Minibinder substitutions against 4-hydroxybenzoyl-CoA thioesterase

The starting design is a 70-residue minibinder that lays its first helix and three strands against 4-hydroxybenzoyl-CoA thioesterase from Betaproteobacteria.

Target sequence: MTRQVIYTVRVEFGDCDPAGIVWFPNFFRWIDAASRHFFAERGVPRWEETAQTLGVIGTPLVDTHTRFVKSASYGDTLAIAVAIPEWRDKSFLQTYRVKRGDDLILECEEVRIFAAKREGGGIRAVPIPPEIRQLCE

Starting binder sequence: SVEEIKEDYLELAKEYLIDEKGYTEEEAEEYAEKLKFYYYFLYGPGGSSVLIFIFDENGNLIAALEYRLN

Here is the predicted structure of the unmutated complex.
Amino acid sequence: MTRQVIYTVRVEFGDCDPAGIVWFPNFFRWIDAASRHFFAERGVPRWEETAQTLGVIGTPLVDTHTRFVKSASYGDTLAIAVAIPEWRDKSFLQTYRVKRGDDLILECEEVRIFAAKREGGGIRAVPIPPEIRQLCE
Amino acid sequence: SVEEIKEDYLELAKEYLIDEKGYTEEEAEEYAEKLKFYYYFLYGPGGSSVLIFIFDENGNLIAALEYRLN
């Protein structure tokens, strides 16, 4: 069974449109934060540190698919269940289920990669460090 | 800059398509050239950031990125 980490968000007034409904791009801000929270909770050092020790600057997104089920509103508390059900050579699938209590709000699947800086500028995908994968499995 | 972020995303996305989805280099380049980038700048108590929404030619959202400006 894939392990889950929960990231909790309280919906604030500024996260919403004039009708009090979460402005949809904010879900992706929270999902990105939830991705970072997963790694922190699993004991992976901050990306600033792994850049120095492993050359890994982060896990950029390369593809996403999101299914919106219900709206969320000012005052809601959202629990974002994060998991990594699949690991490949340089990429992994990270999944998110966003709930308000028992209500499913949305599901998201992201393909992310482990990235390093290149000599001369830019970034490249690199093989997933085994020590990071071991922490997160 | 947003131009650098775009270049970094395109490089990684093309590499992903070639390595994992069986695209040729030419097919990946053609795909990348058709992507639509939309930028939304946020100014709030926590500072400034930019949200970048990337859609394929059919209108599907394929990436949503956030980059801090400060």

Binder helix 1 covers a nonpolar patch that includes target P60, V62, V111, I113 and I123, with acidic side chains reaching target R88 and K90. Strand 3 pairs with the backbone of target T64, and the binder's sheet faces target W23, P25, F28 and R29. All structures and binding effects here are model predictions, so experiments might show otherwise.

1. F53L changes a strand 2 residue that rests on target P25. The variant is predicted to bind more tightly and becomes the working design. Leucine touches target F24 as well as P25, and binder L51 also reaches that proline, although salt bridges to target K90 drop out. The smaller side chain may let the sheet settle closer.

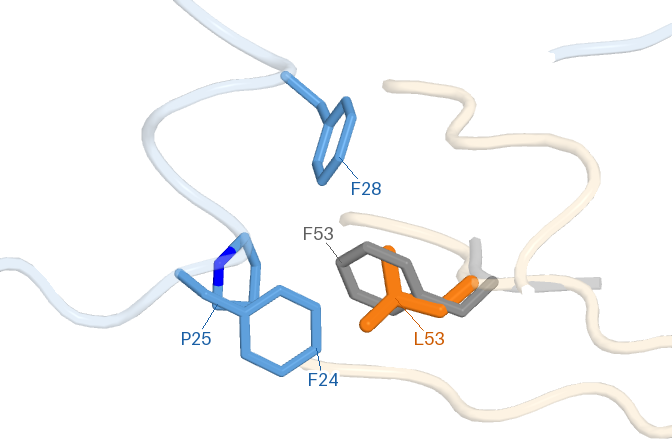
F53L, with the old side chain in gray, the new one in orange and target F24, P25 and F28 in blue. In every panel, a dashed line is a polar contact in that particular model; the discussion ignores those that don't recur across predictions.

2. Y9K and A13I in helix 1 accompany L65E in strand 3. Y9 touches target V62 and hydrogen-bonds to its backbone, A13 grazes that valine, and L65 lies against target L61. The calculation favors the set, and all three join the working design. I13 now packs against target V62, K9 and E65 both hydrogen-bond to the backbone of target L61, and E65 touches target P60 and L61. These gains may outweigh placing E65 near the acidic target D32, though no single substitution can be credited.

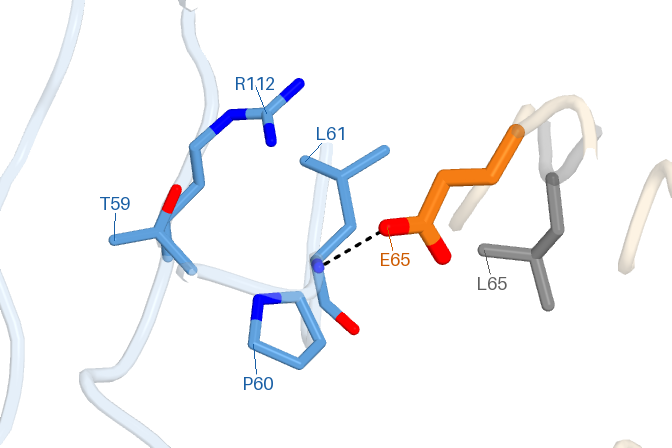
L65E beside target T59, P60, L61 and R112.

3. Y16V replaces the helix 1 tyrosine that covers target V62 and V111. Binding is predicted to be much weaker. Valine keeps only the contact with target V62, probably because it is too short to span the patch.

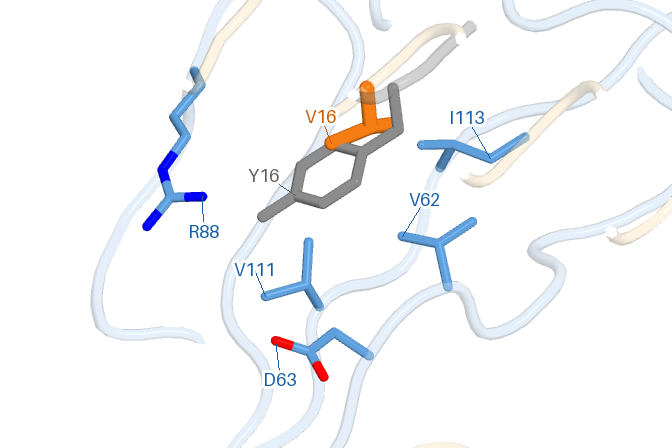
Y16V with target V62, V111 and I113.

4. L61K alters the binder loop leucine that sits on target F28. The calculation strongly disfavors it. Lysine still touches that ring and adds a hydrogen bond to target T66, while binder L53 loses target F24. The new bond may not repay the cost of partly burying a charge.

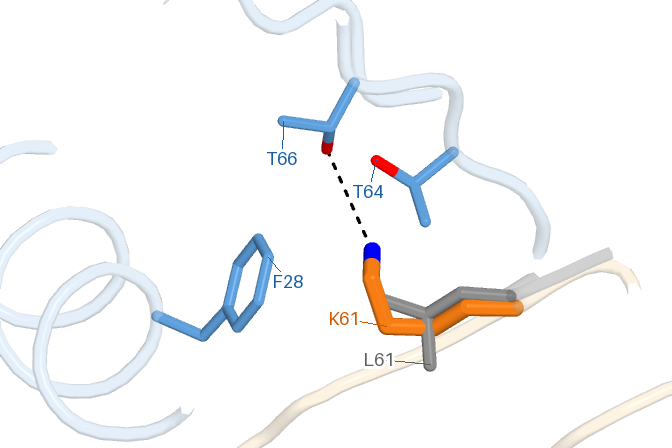
Binder L61K near target F28, T64 and T66.

5. A63V enlarges a strand 3 residue that only brushes target L61 and T64. It is predicted to be tolerated, with no clear change, and the working design keeps alanine. Valine packs against target L61 and V62, a gain perhaps offset by binder L53 losing target F24.

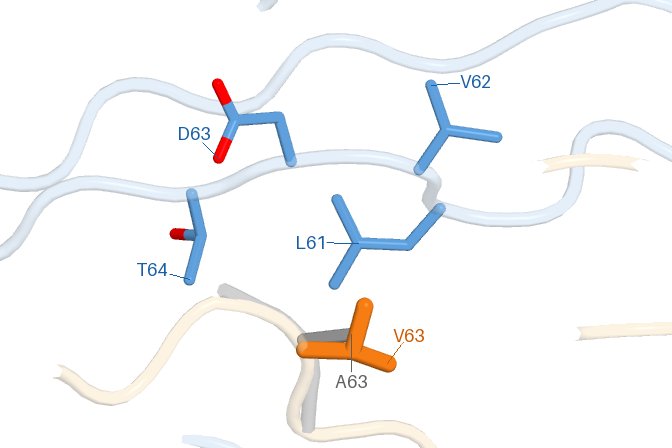
A63V alongside target L61, V62, D63 and T64.

6. E20N, L42F and E66Y come together. In helix 1, E20 forms a salt bridge with target R88 and a hydrogen bond with target S91; in the sheet, L42 grazes target R29 and E66 pairs with its charge. The combination is predicted to be highly damaging. N20 has no lasting contact, F42 and Y66 lie against target R29, and Y66 also touches target D32. Giving up both salt bridges is a plausible cause.

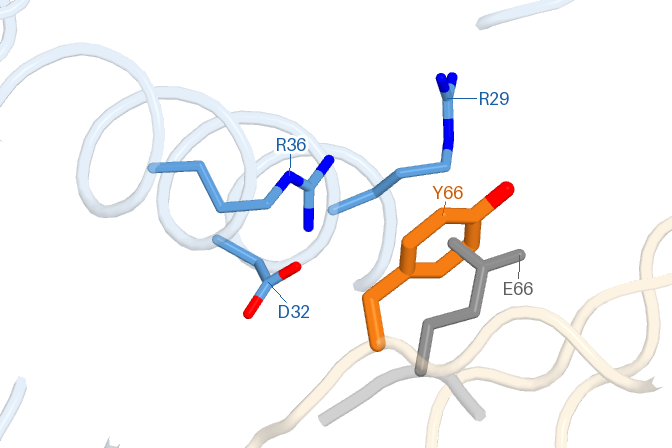
E66Y with target R29, D32 and R36.

7. E15Q neutralizes a helix 1 residue that touches target A125 and hydrogen-bonds to its backbone. Predicted binding is about the same, and E15 stays. Glutamine bonds to the backbones of target I123 and A125, suggesting that this position does not need a charge.

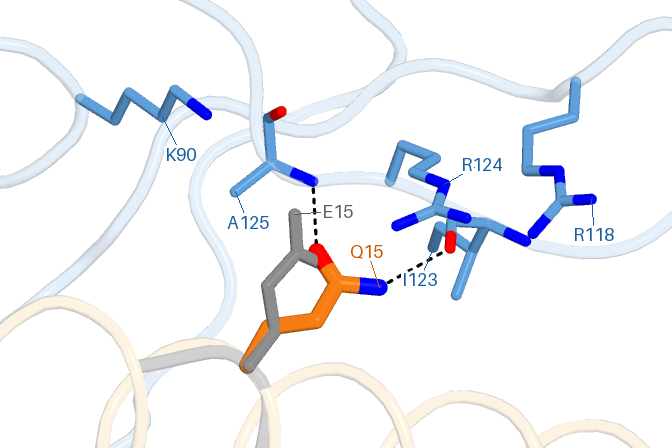
E15Q near target K90, I123, R124 and A125.

8. D8F, E20D and A63W change, respectively, a helix 1 contact with target I123, the link to target R88 and S91, and a light contact with target L61 and T64. The variant is strongly disfavored by the calculation. It cannot be placed reliably on the target, so its contacts are unknown. Tryptophan may be too bulky beside the paired strands, but its effect is not isolated.

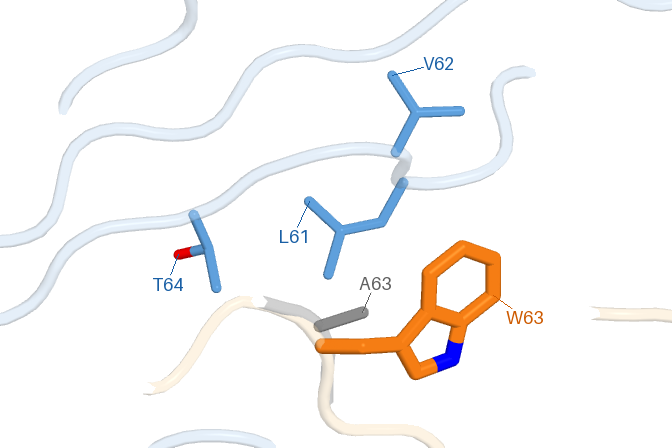
A63W with target L61, V62 and T64.

9. E20Y, I62V and E65R alter the partner of target R88, the strand 3 residue paired with target T64, and the glutamate bonded to the backbone of target L61. Much weaker binding is predicted. No dependable bound arrangement emerges; the loss of both glutamates' polar interactions is one possible reason.

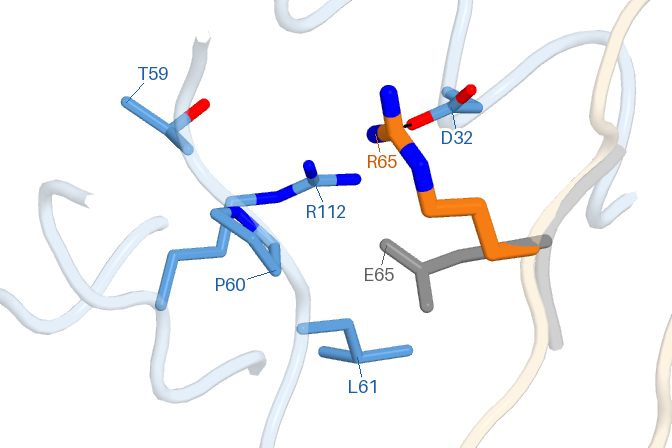
E65R among target D32, P60, L61 and R112.

10. E20H, L61A and E65R replace binder residues that meet target R88, F28 and L61, respectively. This set is predicted to be severely damaging. The binder's position is again uncertain, perhaps because separate parts of the interface lose support at once.

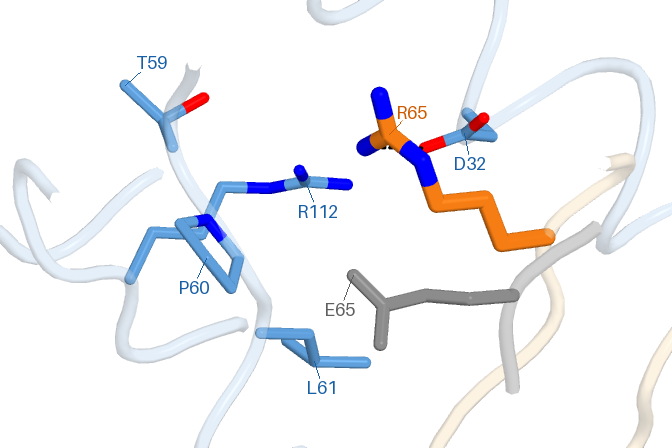
E65R with target D32, T59, P60, L61 and R112.

11. E20D, now alone, shortens the acid that engages target R88 and S91. The calculation is essentially indifferent, and the working design retains E20. Aspartate preserves both interactions, so either length seems adequate. This points toward D8F, A63W or a combined effect as the problem in variant 8.

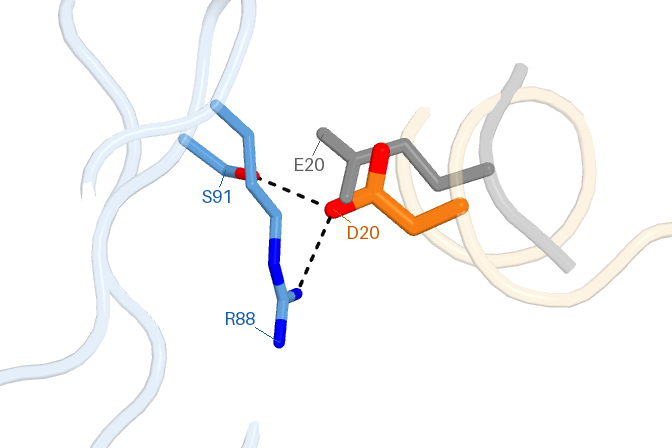
E20D beside target R88 and S91.

12. L12F, Y16F and L51M span helix 1 and strand 2. L12 nestles among target P60, I113, I123 and R124, Y16 covers target V62 and V111, and L51 touches target P25 and R29. The variant is predicted to bind far more weakly. Both phenylalanines keep the old contacts, F12 adds target A115, and M51 trades target R29 for F28. Binder D8 and E15 lose target I123 and A125, so the larger F12 may displace the helix, although the other substitutions could also contribute.

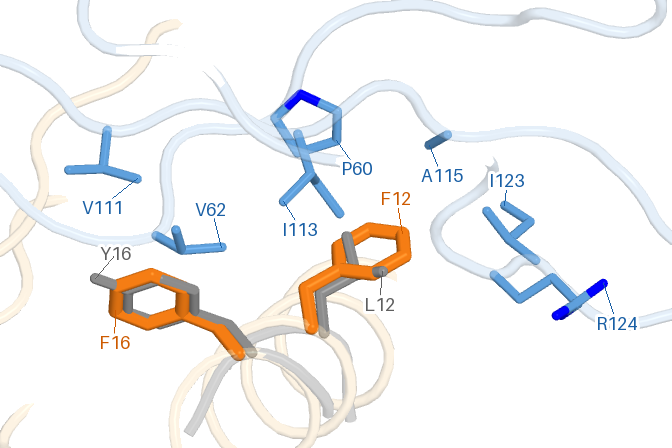
L12F and Y16F against target P60, V62, V111, I113, A115 and I123.

13. Y40V, L51Y and E65F change one residue in each strand. Y40 rests on target W23, L51 on target P25 and R29, and E65 on target P60 and L61. The calculation heavily disfavors the variant and gives no trustworthy placement. Phenylalanine cannot supply the hydrogen bond of E65, which may be part of the cost.

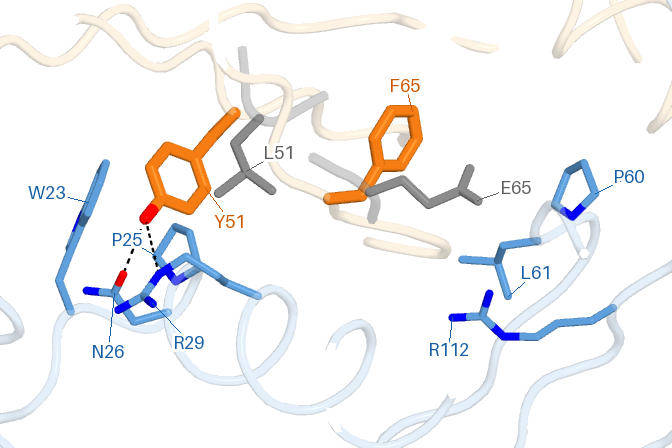
L51Y and E65F with target W23, P25, R29, P60 and L61.

14. L61Y puts an aromatic ring at the binder loop position facing target F28. It is predicted to be very damaging. Tyrosine keeps that contact and adds target T64, while binder L53 loses target F24. The same loss is tolerated in variant 5, so the contacts do not explain the result; the ring may simply fit poorly.

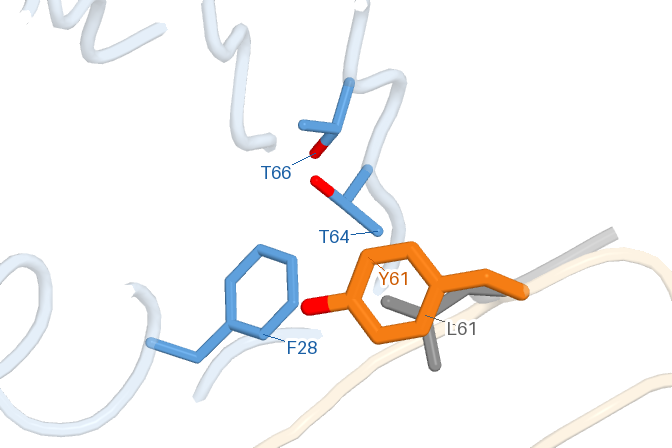
Binder L61Y near target F28, T64 and T66.

15. D8N, E20R and Y40K affect the binder's contacts with target I123, with target R88 and S91, and with target W23. Predicted binding weakens sharply. N8 and K40 keep their partners, but R20 puts a positive charge beside target R88. Repulsion in place of a salt bridge is a likely contributor.

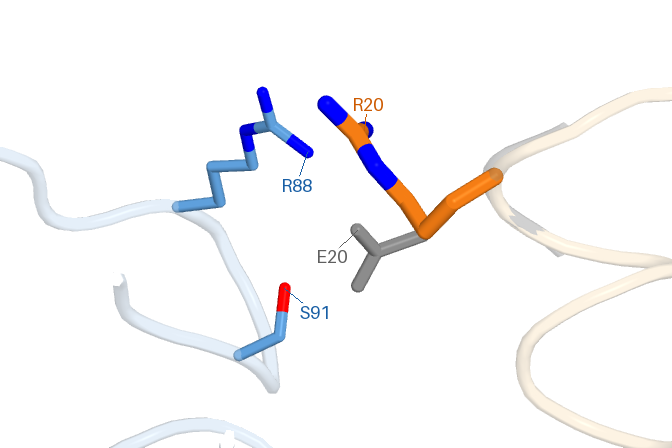
E20R beside target R88 and S91.

16. K9W, Y16M and I62K replace the lysine bonded to the backbone of target L61, the tyrosine over target V62 and V111, and the residue paired with target T64. The calculation disfavors them by a wide margin. Both hydrogen bonds to the backbone survive and K62 gains a salt bridge to target D63, but M16 touches target I113 instead of the valines, and binder E15 loses target A125. Poorer seating of the helix may be responsible.

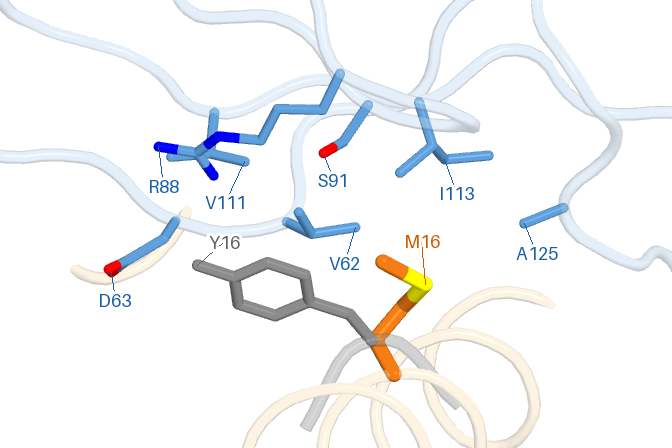
Y16M with target V62, D63, V111 and I113.

17. I62V alone trims the strand 3 residue paired with target T64. It is predicted to be tolerated, with little change, and is not carried forward. The pairing persists, as expected for a bond between backbones. This substitution by itself is therefore unlikely to explain variant 9.

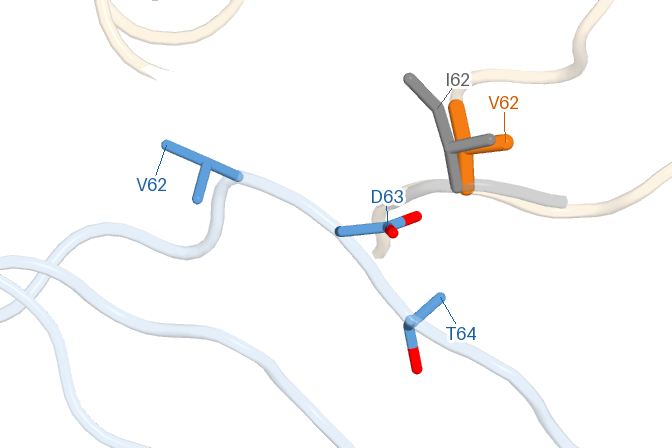
Binder I62V alongside target V62, D63 and T64.

18. Y16R, D19A and L61I change the tyrosine on target V62 and V111, a helix 1 acid that pairs with target K90 in the working design, and the leucine on target F28. The variant is predicted to bind much more weakly. R16 keeps both valine contacts and forms a salt bridge with target D63, but lies near the positive target R88. A19 makes no stable contact, while I61 still touches target F28. Repulsion, the lost salt bridge and altered branching could each contribute.

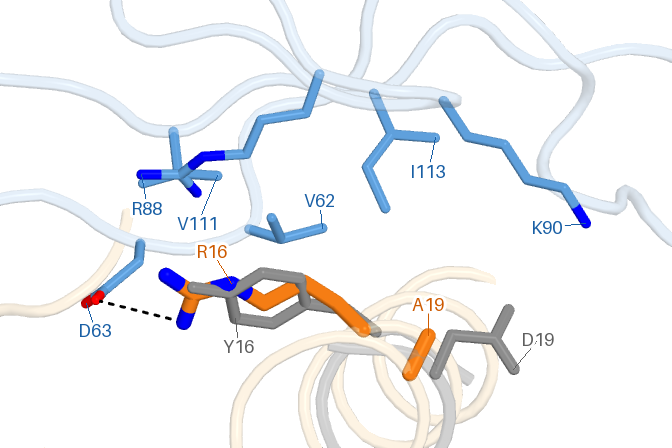
Y16R and D19A near target V62, D63, R88, K90 and V111.

The best design overall is variant 2, which carries Y9K, A13I, F53L and L65E. The calculation favors it greatly over the start and models its interface with confidence.

Final binder sequence: SVEEIKEDKLELIKEYLIDEKGYTEEEAEEYAEKLKFYYYFLYGPGGSSVLILIFDENGNLIAAEEYRLN

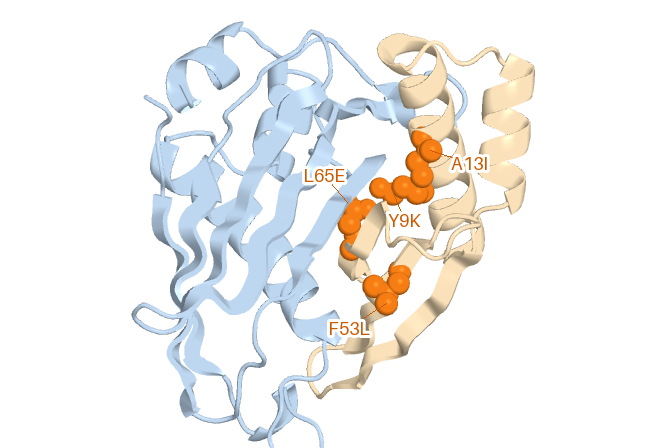
The final complex, with the target in pale blue, the binder in pale orange and side chains that differ from the start as orange spheres.

Against this target, the predictions favor a helix that covers the nonpolar patch with binder L12, I13 and Y16. They favor an acid of either length at binder position 20, facing target R88, while position 15 accepts glutamate or glutamine. Leucine suits binder position 53, against target F24 and P25, and binder position 61, against target F28. The favored design also engages exposed target backbone through the side chains of K9 and E65 and the main chain at position 62, and keeps E66 opposite target R29.

The clearest things to avoid are shrinking binder Y16 to valine and placing lysine or tyrosine at binder position 61. Evidence from combined substitutions also cautions against removing the acids at binder positions 20 and 65, or adding large rings at 12 and 63. Extra contacts alone do not reliably improve predicted binding; shape and charge appear to matter more.